A binder for this site on a Panacea domain-containing protein from Synergistales has to cover a largely hydrophobic, helical surface, where bulky aromatic rings alternate with small aliphatic side chains, next to a short stretch of strand and loop. The chemical problem is to exclude water from that uneven surface without leaving gaps or causing clashes.

Target sequence: MASVLDVAKYILEKCGPLSAMKLQKLVYYSQAWSLVWDDEPLFDEEIEAWANGPVVRQLYEVHKGKFKVDSDMIDGRSDVLTKDQRETIDAVCEFYSKKNAKSSAT

Starting nanobody (VHH): QVQLQESGGGLVQAGGSLRLSCAASGRTFSILVNGWFRQAPGTEREFVAAIMWSEGITYYADSVKGRFTISIDKAKNTVYLQMNSLKPEDTAVYYCAALKEDAGLQLTLYWGQGTQVTVSS

Predicted structure:
Amino acid sequence: MASVLDVAKYILEKCGPLSAMKLQKLVYYSQAWSLVWDDEPLFDEEIEAWANGPVVRQLYEVHKGKFKVDSDMIDGRSDVLTKDQRETIDAVCEFYSKKNAKSSAT
Amino acid sequence: QVQLQESGGGLVQAGGSLRLSCAASGRTFSILVNGWFRQAPGTEREFVAAIMWSEGITYYADSVKGRFTISIDKAKNTVYLQMNSLKPEDTAVYYCAALKEDAGLQLTLYWGQGTQVTVSS
Repeated sequence: MASVLDVAKYILEKCGPLSAMKLQKLVYYSQAWSLVWDDEPLFDEEIEAWANGPVVRQLYEVHKGKFKVDSDMIDGRSDVLTKDQRETIDAVCEFYSKKNAKSSAT
Repeated sequence: QVQLQESGGGLVQAGGSLRLSCAASGRTFSILVNGWFRQAPGTEREFVAAIMWSEGITYYADSVKGRFTISIDKAKNTVYLQMNSLKPEDTAVYYCAALKEDAGLQLTLYWGQGTQVTVSS
């Protein structure tokens, strides 16, 4: 079972540096979509509901007090992720990190 | 603790349209994602479409992009799949799914029983 830090490290390697809020959302959506697509979680850490959105505490402890997060800050191993797990995260990163500019009209 | 009931399946000619509905009941607060999957005889179940409940962001399998539209009516706790330009290869049992945040922020995936869609040539 991968850890949330393994997932976060992979996201940052793939998507580049992100705000802490964006990183936590991408981690949450990666877990959600792993359950939808593969019926399996990516990680076992609990996701908490905070005022600004979903947060995994173990990841928060890495980025607290910082606005931007890059992969060098994450003590995780992206190479423990399976091909299927990486494909799920890739899809989430590609679509979600570029969205908010797209309207439903297109 | 969430029940999903699909409806709207049936027989339609190629090029036609159908609208599937999936009504959610029970403890429906905190549904995060609704999705549609399908399974034809002798194949594995495949992803069709999904929508994030809160943001309205949608995802589609490549085979249905431009033809199918997923949408939600939050007041009715219902998700829809509008299927246009139907092809015989769209013939399958269509399943509704809901990803829900249960107590303790546990993510649980719920499934409907399925509705048959048959597209004749």

All structures and binding outcomes here were computed, with a model judging predicted interfaces, and none was measured. Numbering is sequential along each chain, not an antibody scheme, and residues are the nanobody's unless marked as the target's.

## Design 1: positions 32 and 101

The changes were Leu32 to Met in CDR1 and Glu101 to Leu in CDR3. The starting nanobody had no reliable docked position, so its contacts were unknown. This design ranked lower and was just as hard to place, leaving no structural explanation.

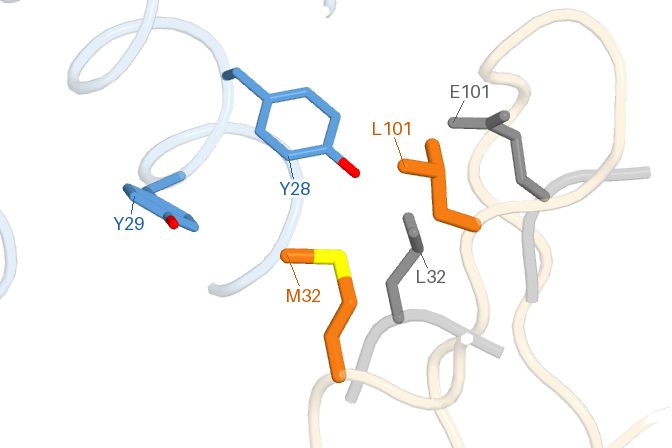
Leu32 to Met and Glu101 to Leu near target Tyr28 and Tyr29, with old side chains gray, new ones orange and target residues blue. In every panel, a dashed line is a polar contact in that particular model; the text counts only contacts that most of the models share.

## Design 2: positions 52 and 106

Met52 to Trp in CDR2 and Gln106 to Tyr in CDR3 added aromatic rings to the starting sequence. Predicted affinity fell. Again no convincing binding mode emerged, and both changes were dropped.

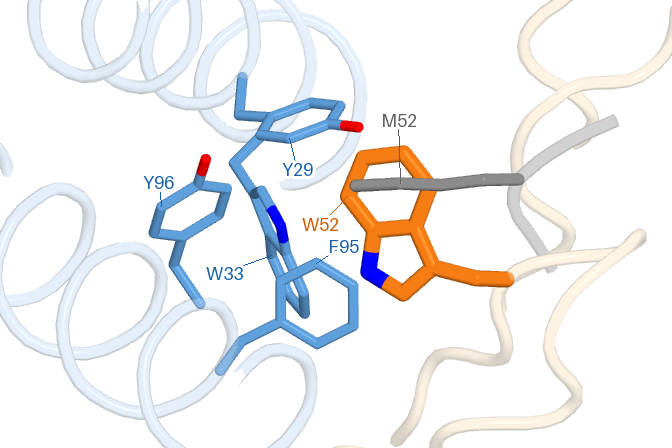
Met52 to Trp beside target Tyr29, Trp33, Phe95 and Tyr96.

## Design 3: positions 32 and 107

Leu32 to Val and, in CDR3, Leu107 to Val shortened two side chains of the starting nanobody. The result was a predicted loss, with no trustworthy contacts to explain it.

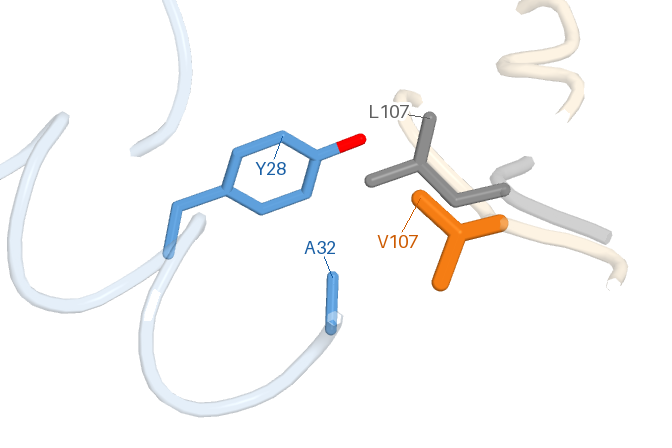
Leu107 to Val near target Tyr28 and Ala32, with the old binder overlaid on the new pose.

## Design 4: positions 33 and 107

Val33 to Ile in CDR1 and Leu107 to Phe enlarged two side chains of the starting nanobody. The modelled interface improved, and this became the working design.

The nanobody now had a defined pose. Ile33 rested against target Ala32, Trp33 and Val36, while Phe107 covered target Tyr28, Gln31, Ala32 and Leu35. A small alanine leaves room among larger neighbours on a helix, and the added bulk plausibly filled it, though neither change was tested alone.

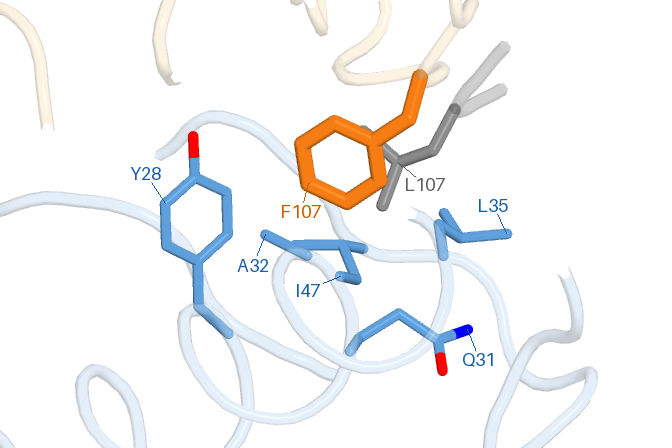
Leu107 to Phe among target Tyr28, Gln31, Ala32, Leu35 and Ile47.

## Design 5: positions 52 and 105

Next came Met52 to Arg and, in CDR3, Leu105 to Val. Met52 had touched target Tyr29 and Trp33, and Leu105 had reached target Ile47, Glu48, Ala49 and Pro54. The modelled interaction got weaker, and the pose became uncertain. Burying a charge among the rings, shortening the reach to the strand, or both could have been responsible.

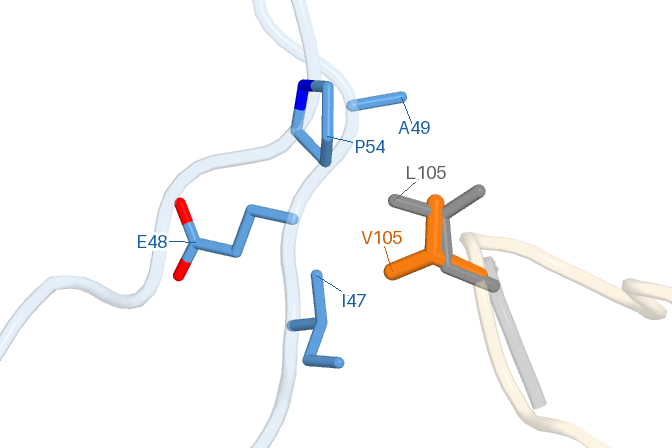
Leu105 to Val beside target Ile47, Glu48, Ala49 and Pro54.

## Design 6: positions 57 and 59

CDR2 received Ile57 to Met and Tyr59 to Ile. Ile57 had lain against target Phe95 and Lys99, and Tyr59 against target Trp37 and Phe95. Predicted affinity rose sharply, and both changes were kept.

Met57 reached target Trp33, Ala91, Val92 and Phe95, and Ile59 spanned target Trp33 and Trp37. Glu55 also gained contact with target Phe95 and Tyr96. Flexible, unbranched methionine probably entered a recess that isoleucine could not, although the gain belonged to the pair.

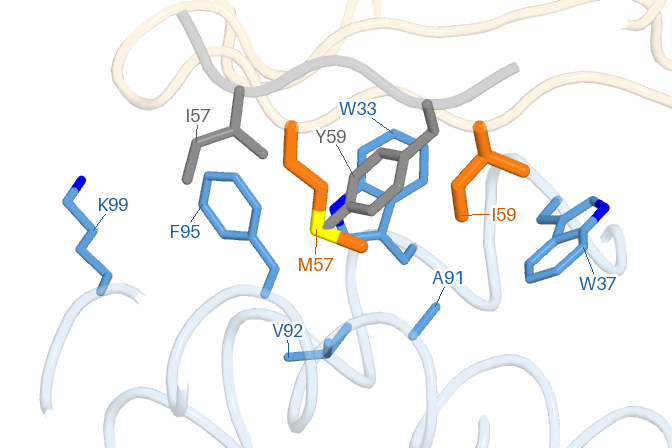
Ile57 to Met and Tyr59 to Ile with target Trp33, Trp37, Ala91, Val92, Phe95 and Lys99.

## Design 7: positions 55 and 109

Glu55 to Asp in CDR2 came with Leu109 to Lys in CDR3. Glu55 had touched target Phe95 and Tyr96 and formed a salt bridge with target Lys99, while Leu109 only grazed target Leu35 and Val36. The ranking hardly moved, so the working design stood.

Asp55 kept the ring contacts but traded the salt bridge for a hydrogen bond to target Tyr96. Lys109 hydrogen-bonded to the backbone of target Leu35 and paired with target Asp39. Such polar bonds may only have repaid the cost of displacing water.

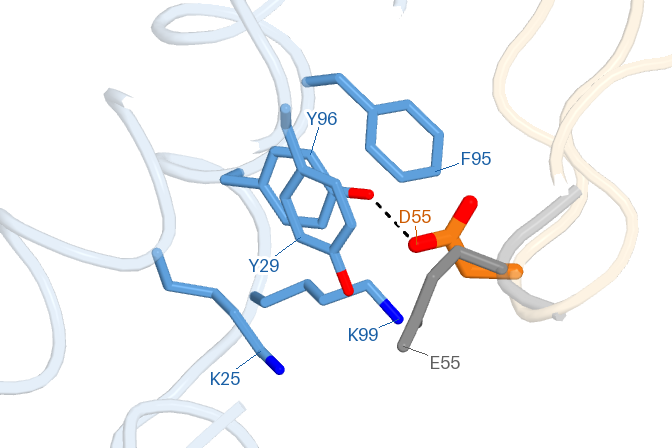
Glu55 to Asp near target Phe95, Tyr96 and Lys99.

## Design 8: positions 29 and 55

Here Glu55 to Asp was paired with Phe29 to Asp, at a CDR1 position without lasting target contact. Predicted affinity stayed level, and neither was kept. Asp29 also made no lasting contact, and Asp55 repeated its apparently even exchange of polar partners.

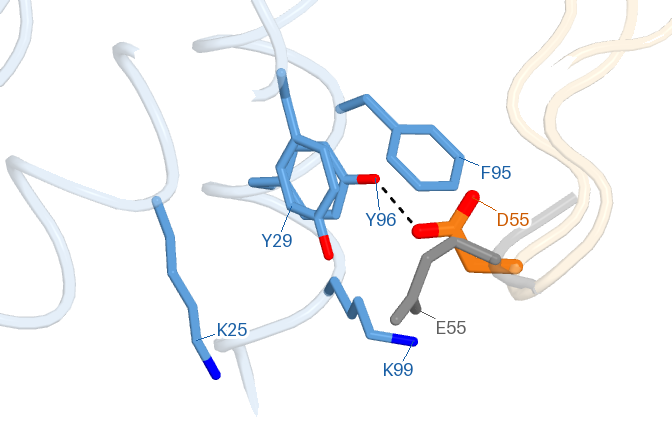
Glu55 to Asp with target Lys25, Tyr29, Phe95, Tyr96 and Lys99.

## Design 9: positions 33 and 99

Ile33 to Arg accompanied Leu99 to Phe in CDR3. Both old residues had touched target Ala32 and Val36, with Ile33 also on target Trp33 and Leu99 on target Leu35. The modelled interface deteriorated badly, and no dependable pose remained. This snug, nonpolar patch probably could not accept the charge, the ring, or the two together.

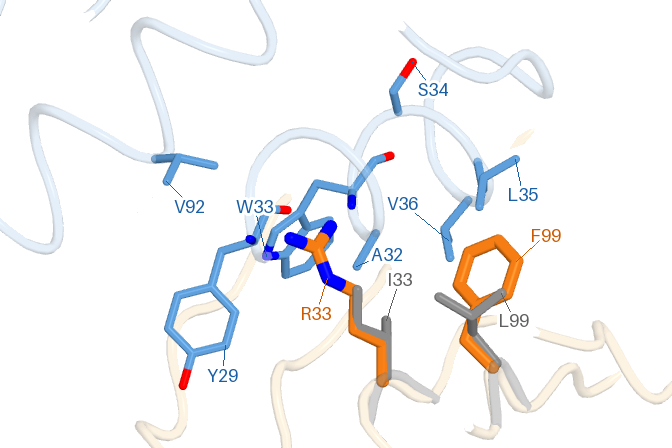
Ile33 to Arg and Leu99 to Phe, overlaid on the earlier pose, near target Ala32, Trp33, Leu35 and Val36.

## Design 10: positions 32 and 99

The changes were Leu32 to Met and Leu99 to Ile. Leu32 had touched target Tyr28, and Leu99 target Ala32, Leu35 and Val36. This design ranked far lower.

Met32 added target Tyr29 and Ala32, and Glu55 hydrogen-bonded to target Tyr29. However, Ile99 lost target Ala32, Met57 lost target Val92, and Glu55 left target Tyr96. Isoleucine's branch near the backbone, or the longer Met32, may have shifted the whole fit.

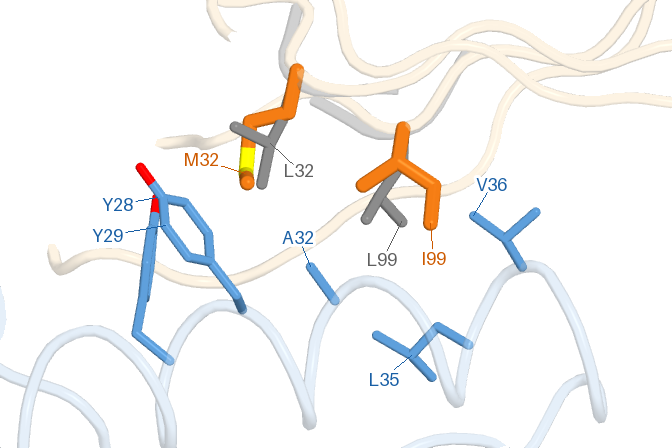
Leu99 to Ile and Leu32 to Met beside target Tyr28, Tyr29, Ala32, Leu35 and Val36.

## Design 11: positions 57 and 99

Met57 to Val shortened the side chain reaching target Ala91 and Val92, and Leu99 to Asn replaced the one on target Ala32, Leu35 and Val36. A large predicted loss followed, and the nanobody could no longer be placed reliably. Valine likely lacked reach, and asparagine's amide would find few partners on a nonpolar patch.

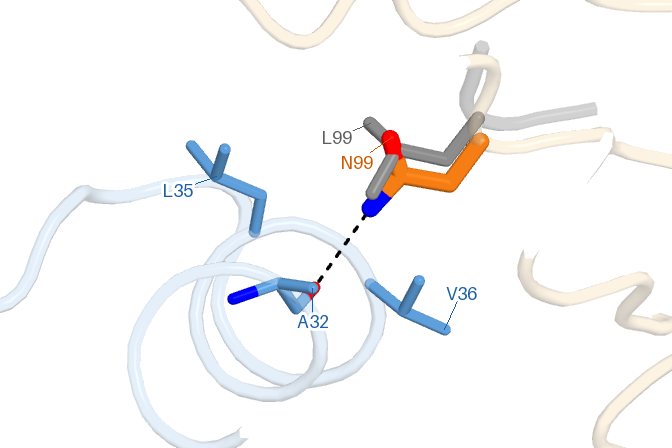
Leu99 to Asn near target Ala32, Leu35 and Val36.

## Design 12: positions 34 and 55

Asn34 to Thr in CDR1 joined Glu55 to Asp. Asn34 had no persistent target contact, while Glu55 met target Phe95, Tyr96 and Lys99. The modelled interaction got stronger, and both entered the working design.

Asp55 again hydrogen-bonded to target Tyr96, and Thr34 made no regular contact. Since Asp55 had brought no gain in two other pairings, Thr34 may have helped indirectly, perhaps by supporting the loop, but the contacts did not show how.

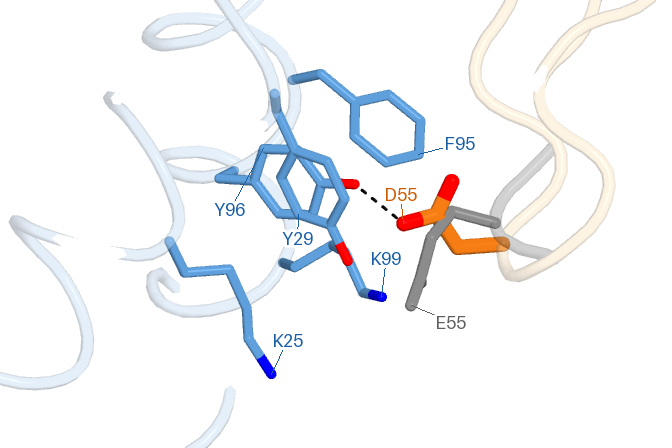
Glu55 to Asp beside target Tyr29, Phe95, Tyr96 and Lys99.

## Design 13: positions 104 and 109

CDR3 received Gly104 to Ser and Leu109 to Lys. Gly104 had brushed target Ile47, and Leu109 now had no consistent partner. Predicted affinity was essentially unchanged, and neither was retained.

Ser104 brushed the same residue, Lys109 again bonded to target Leu35 and Asp39, and Glu101 lost its packing against target Tyr28. Once more, an added salt bridge came without a net gain, possibly because water competed for it.

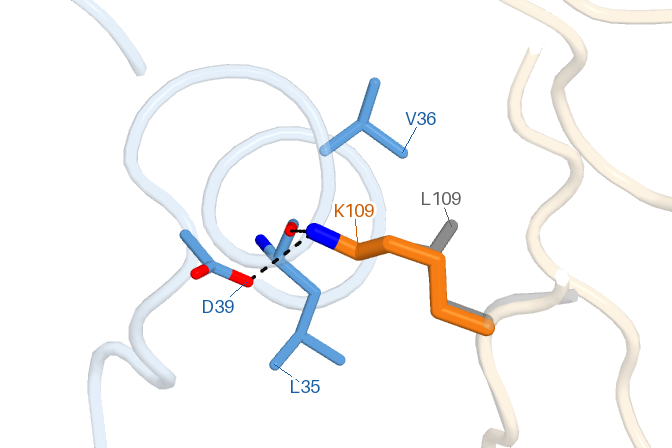
Leu109 to Lys near target Leu35, Val36 and Asp39.

## Design 14: positions 99 and 107

Leu99 to Met was combined with Phe107 to Trp. In the working design, Leu99 touched target Ala32 and Val36, and Phe107 target Tyr28, Ala32, Leu35 and Ile47. The design ranked lower.

Those contacts all survived, with Met99 adding target Leu35 and Trp107 adding target Gln31, so they did not explain the loss. Crowding by the larger ring or the cost of ordering methionine might have contributed.

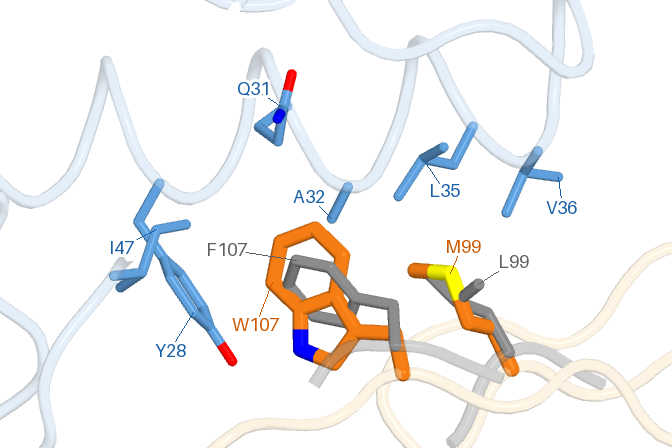
Phe107 to Trp and Leu99 to Met among target Tyr28, Gln31, Ala32, Leu35, Val36 and Ile47.

## Design 15: positions 50 and 54

Ala50 to Val and Ser54 to Asn both lay in CDR2. Ala50 had sat against target Trp33, and Ser54 had skimmed target Tyr29. Predicted affinity fell steeply.

Val50 still met target Trp33, while Asn54 had no stable partner. Asp55 left target Phe95 and Tyr96 for a salt bridge with target Lys99, as Ile59 and Met57, respectively, picked up those rings. Extra bulk at position 50 may have displaced CDR2.

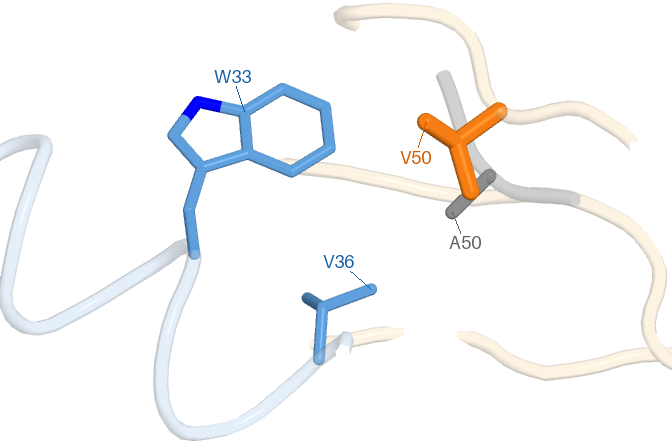
Ala50 to Val beside target Trp33 and Val36.

## Design 16: positions 55 and 57

Asp55 to Phe replaced the hydrogen-bond partner of target Tyr96, and Met57 to Ile the residue contacting target Trp33, Ala91, Val92 and Phe95. The modelled interaction got much weaker.

Phe55 touched only target Tyr29, Ile57 returned to target Phe95 and Lys99, and Ile59 gained target Phe95. This fitted the idea that position 57 needed methionine's reach, although losing Asp55 could also have mattered.

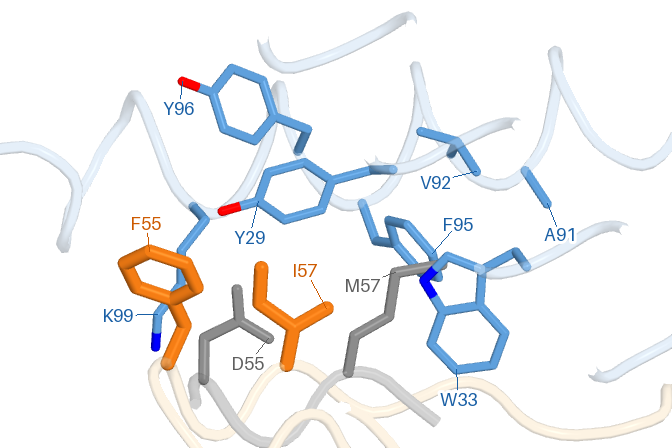
Met57 to Ile and Asp55 to Phe with target Tyr29, Trp33, Ala91, Val92, Phe95, Tyr96 and Lys99.

## Design 17: positions 33 and 99

Ile33 to Val and Leu99 to Ile altered the pair sharing target Ala32 and Val36. The predicted loss was large, and the docking became unreliable. Removing one methyl group and moving another was apparently enough to spoil a close fit.

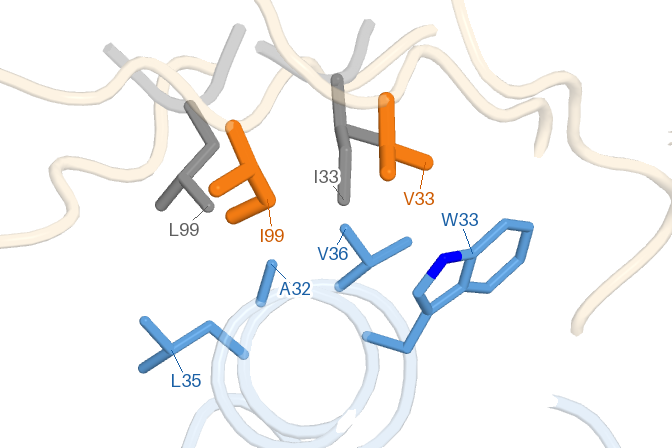
Leu99 to Ile and Ile33 to Val near target Ala32, Trp33, Leu35 and Val36.

## Design 18: positions 100 and 108

Lys100 to Thr and Thr108 to Tyr changed CDR3 residues without sustained target contact. The design ranked higher and became the working design. Neither new residue engaged the target steadily, so contacts offered no explanation. An effect on loop shape was possible, since they adjoined Leu99 and Phe107.

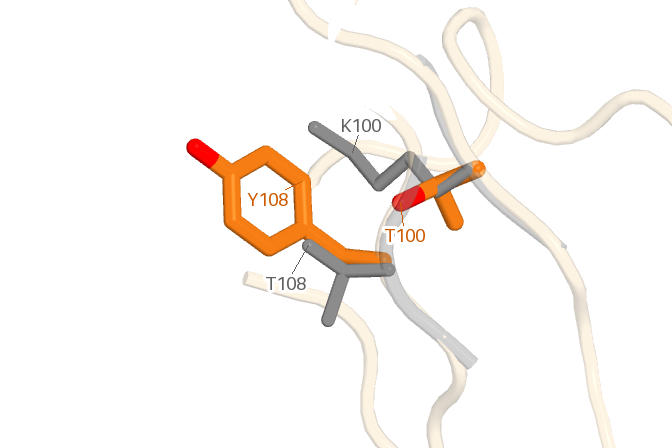
Lys100 to Thr and Thr108 to Tyr, with no target residue close enough to draw.

## Design 19: positions 50 and 99

Ala50 to Phe came with Leu99 to Ile. Ala50 had touched target Trp33, and Leu99 target Ala32, Leu35 and Val36. The modelled interface deteriorated severely.

Phe50 contacted target Trp33 and Val36, but Ile99 kept only target Val36, and Asp55 lost target Phe95 and Tyr96. Asp55 had also let go with Val50, suggesting that bulk here pushed CDR2 aside, though Ile99 may have shared the blame.

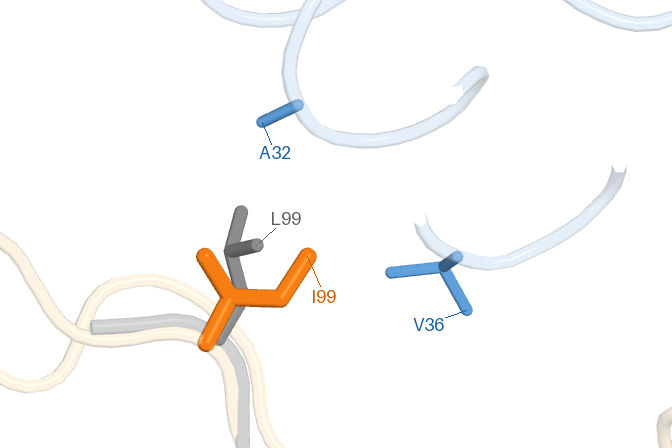
Leu99 to Ile near target Ala32 and Val36, with the old binder overlaid on the new pose.

## What the predictions favored

Design 18 was the best overall, ranking far above the start with a confidently predicted interface. It carried Val33 to Ile, Asn34 to Thr, Glu55 to Asp, Ile57 to Met, Tyr59 to Ile, Lys100 to Thr, Leu107 to Phe and Thr108 to Tyr.

Final sequence: QVQLQESGGGLVQAGGSLRLSCAASGRTFSILITGWFRQAPGTEREFVAAIMWSDGMTIYADSVKGRFTISIDKAKNTVYLQMNSLKPEDTAVYYCAALTEDAGLQFYLYWGQGTQVTVSS

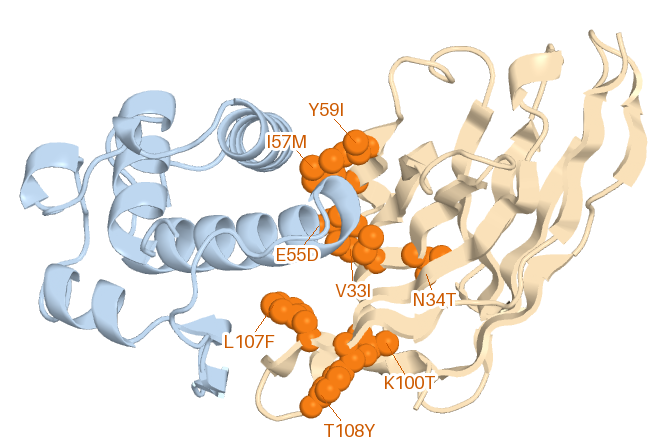
The final complex, with the target pale blue, the nanobody pale orange and side chains that differ from the start as orange spheres.

The predictions favored closely fitted hydrophobic side chains: Ile33, Leu99 and Phe107 around target Ala32, and a small Ala50 with Met52, Met57 and Ile59 around target Trp33. Long, flexible Met57 also reached target Ala91 and Val92, while Leu105 covered the strand and loop. Framework Phe37 and Phe47 met target Val36 and Trp37, respectively, and Asp55 and Glu101 supplied hydrogen bonds to target Tyr96 and Tyr28.

Because changes came in pairs, individual preferences remained inferences. The predictions argued against arginine at 33 or 52, extra bulk at 50, beta-branched residues at 57, valine at 33 or 105, and every tested replacement of Leu99. They favored preserving the shape of this hydrophobic core over simply adding larger side chains or another salt bridge.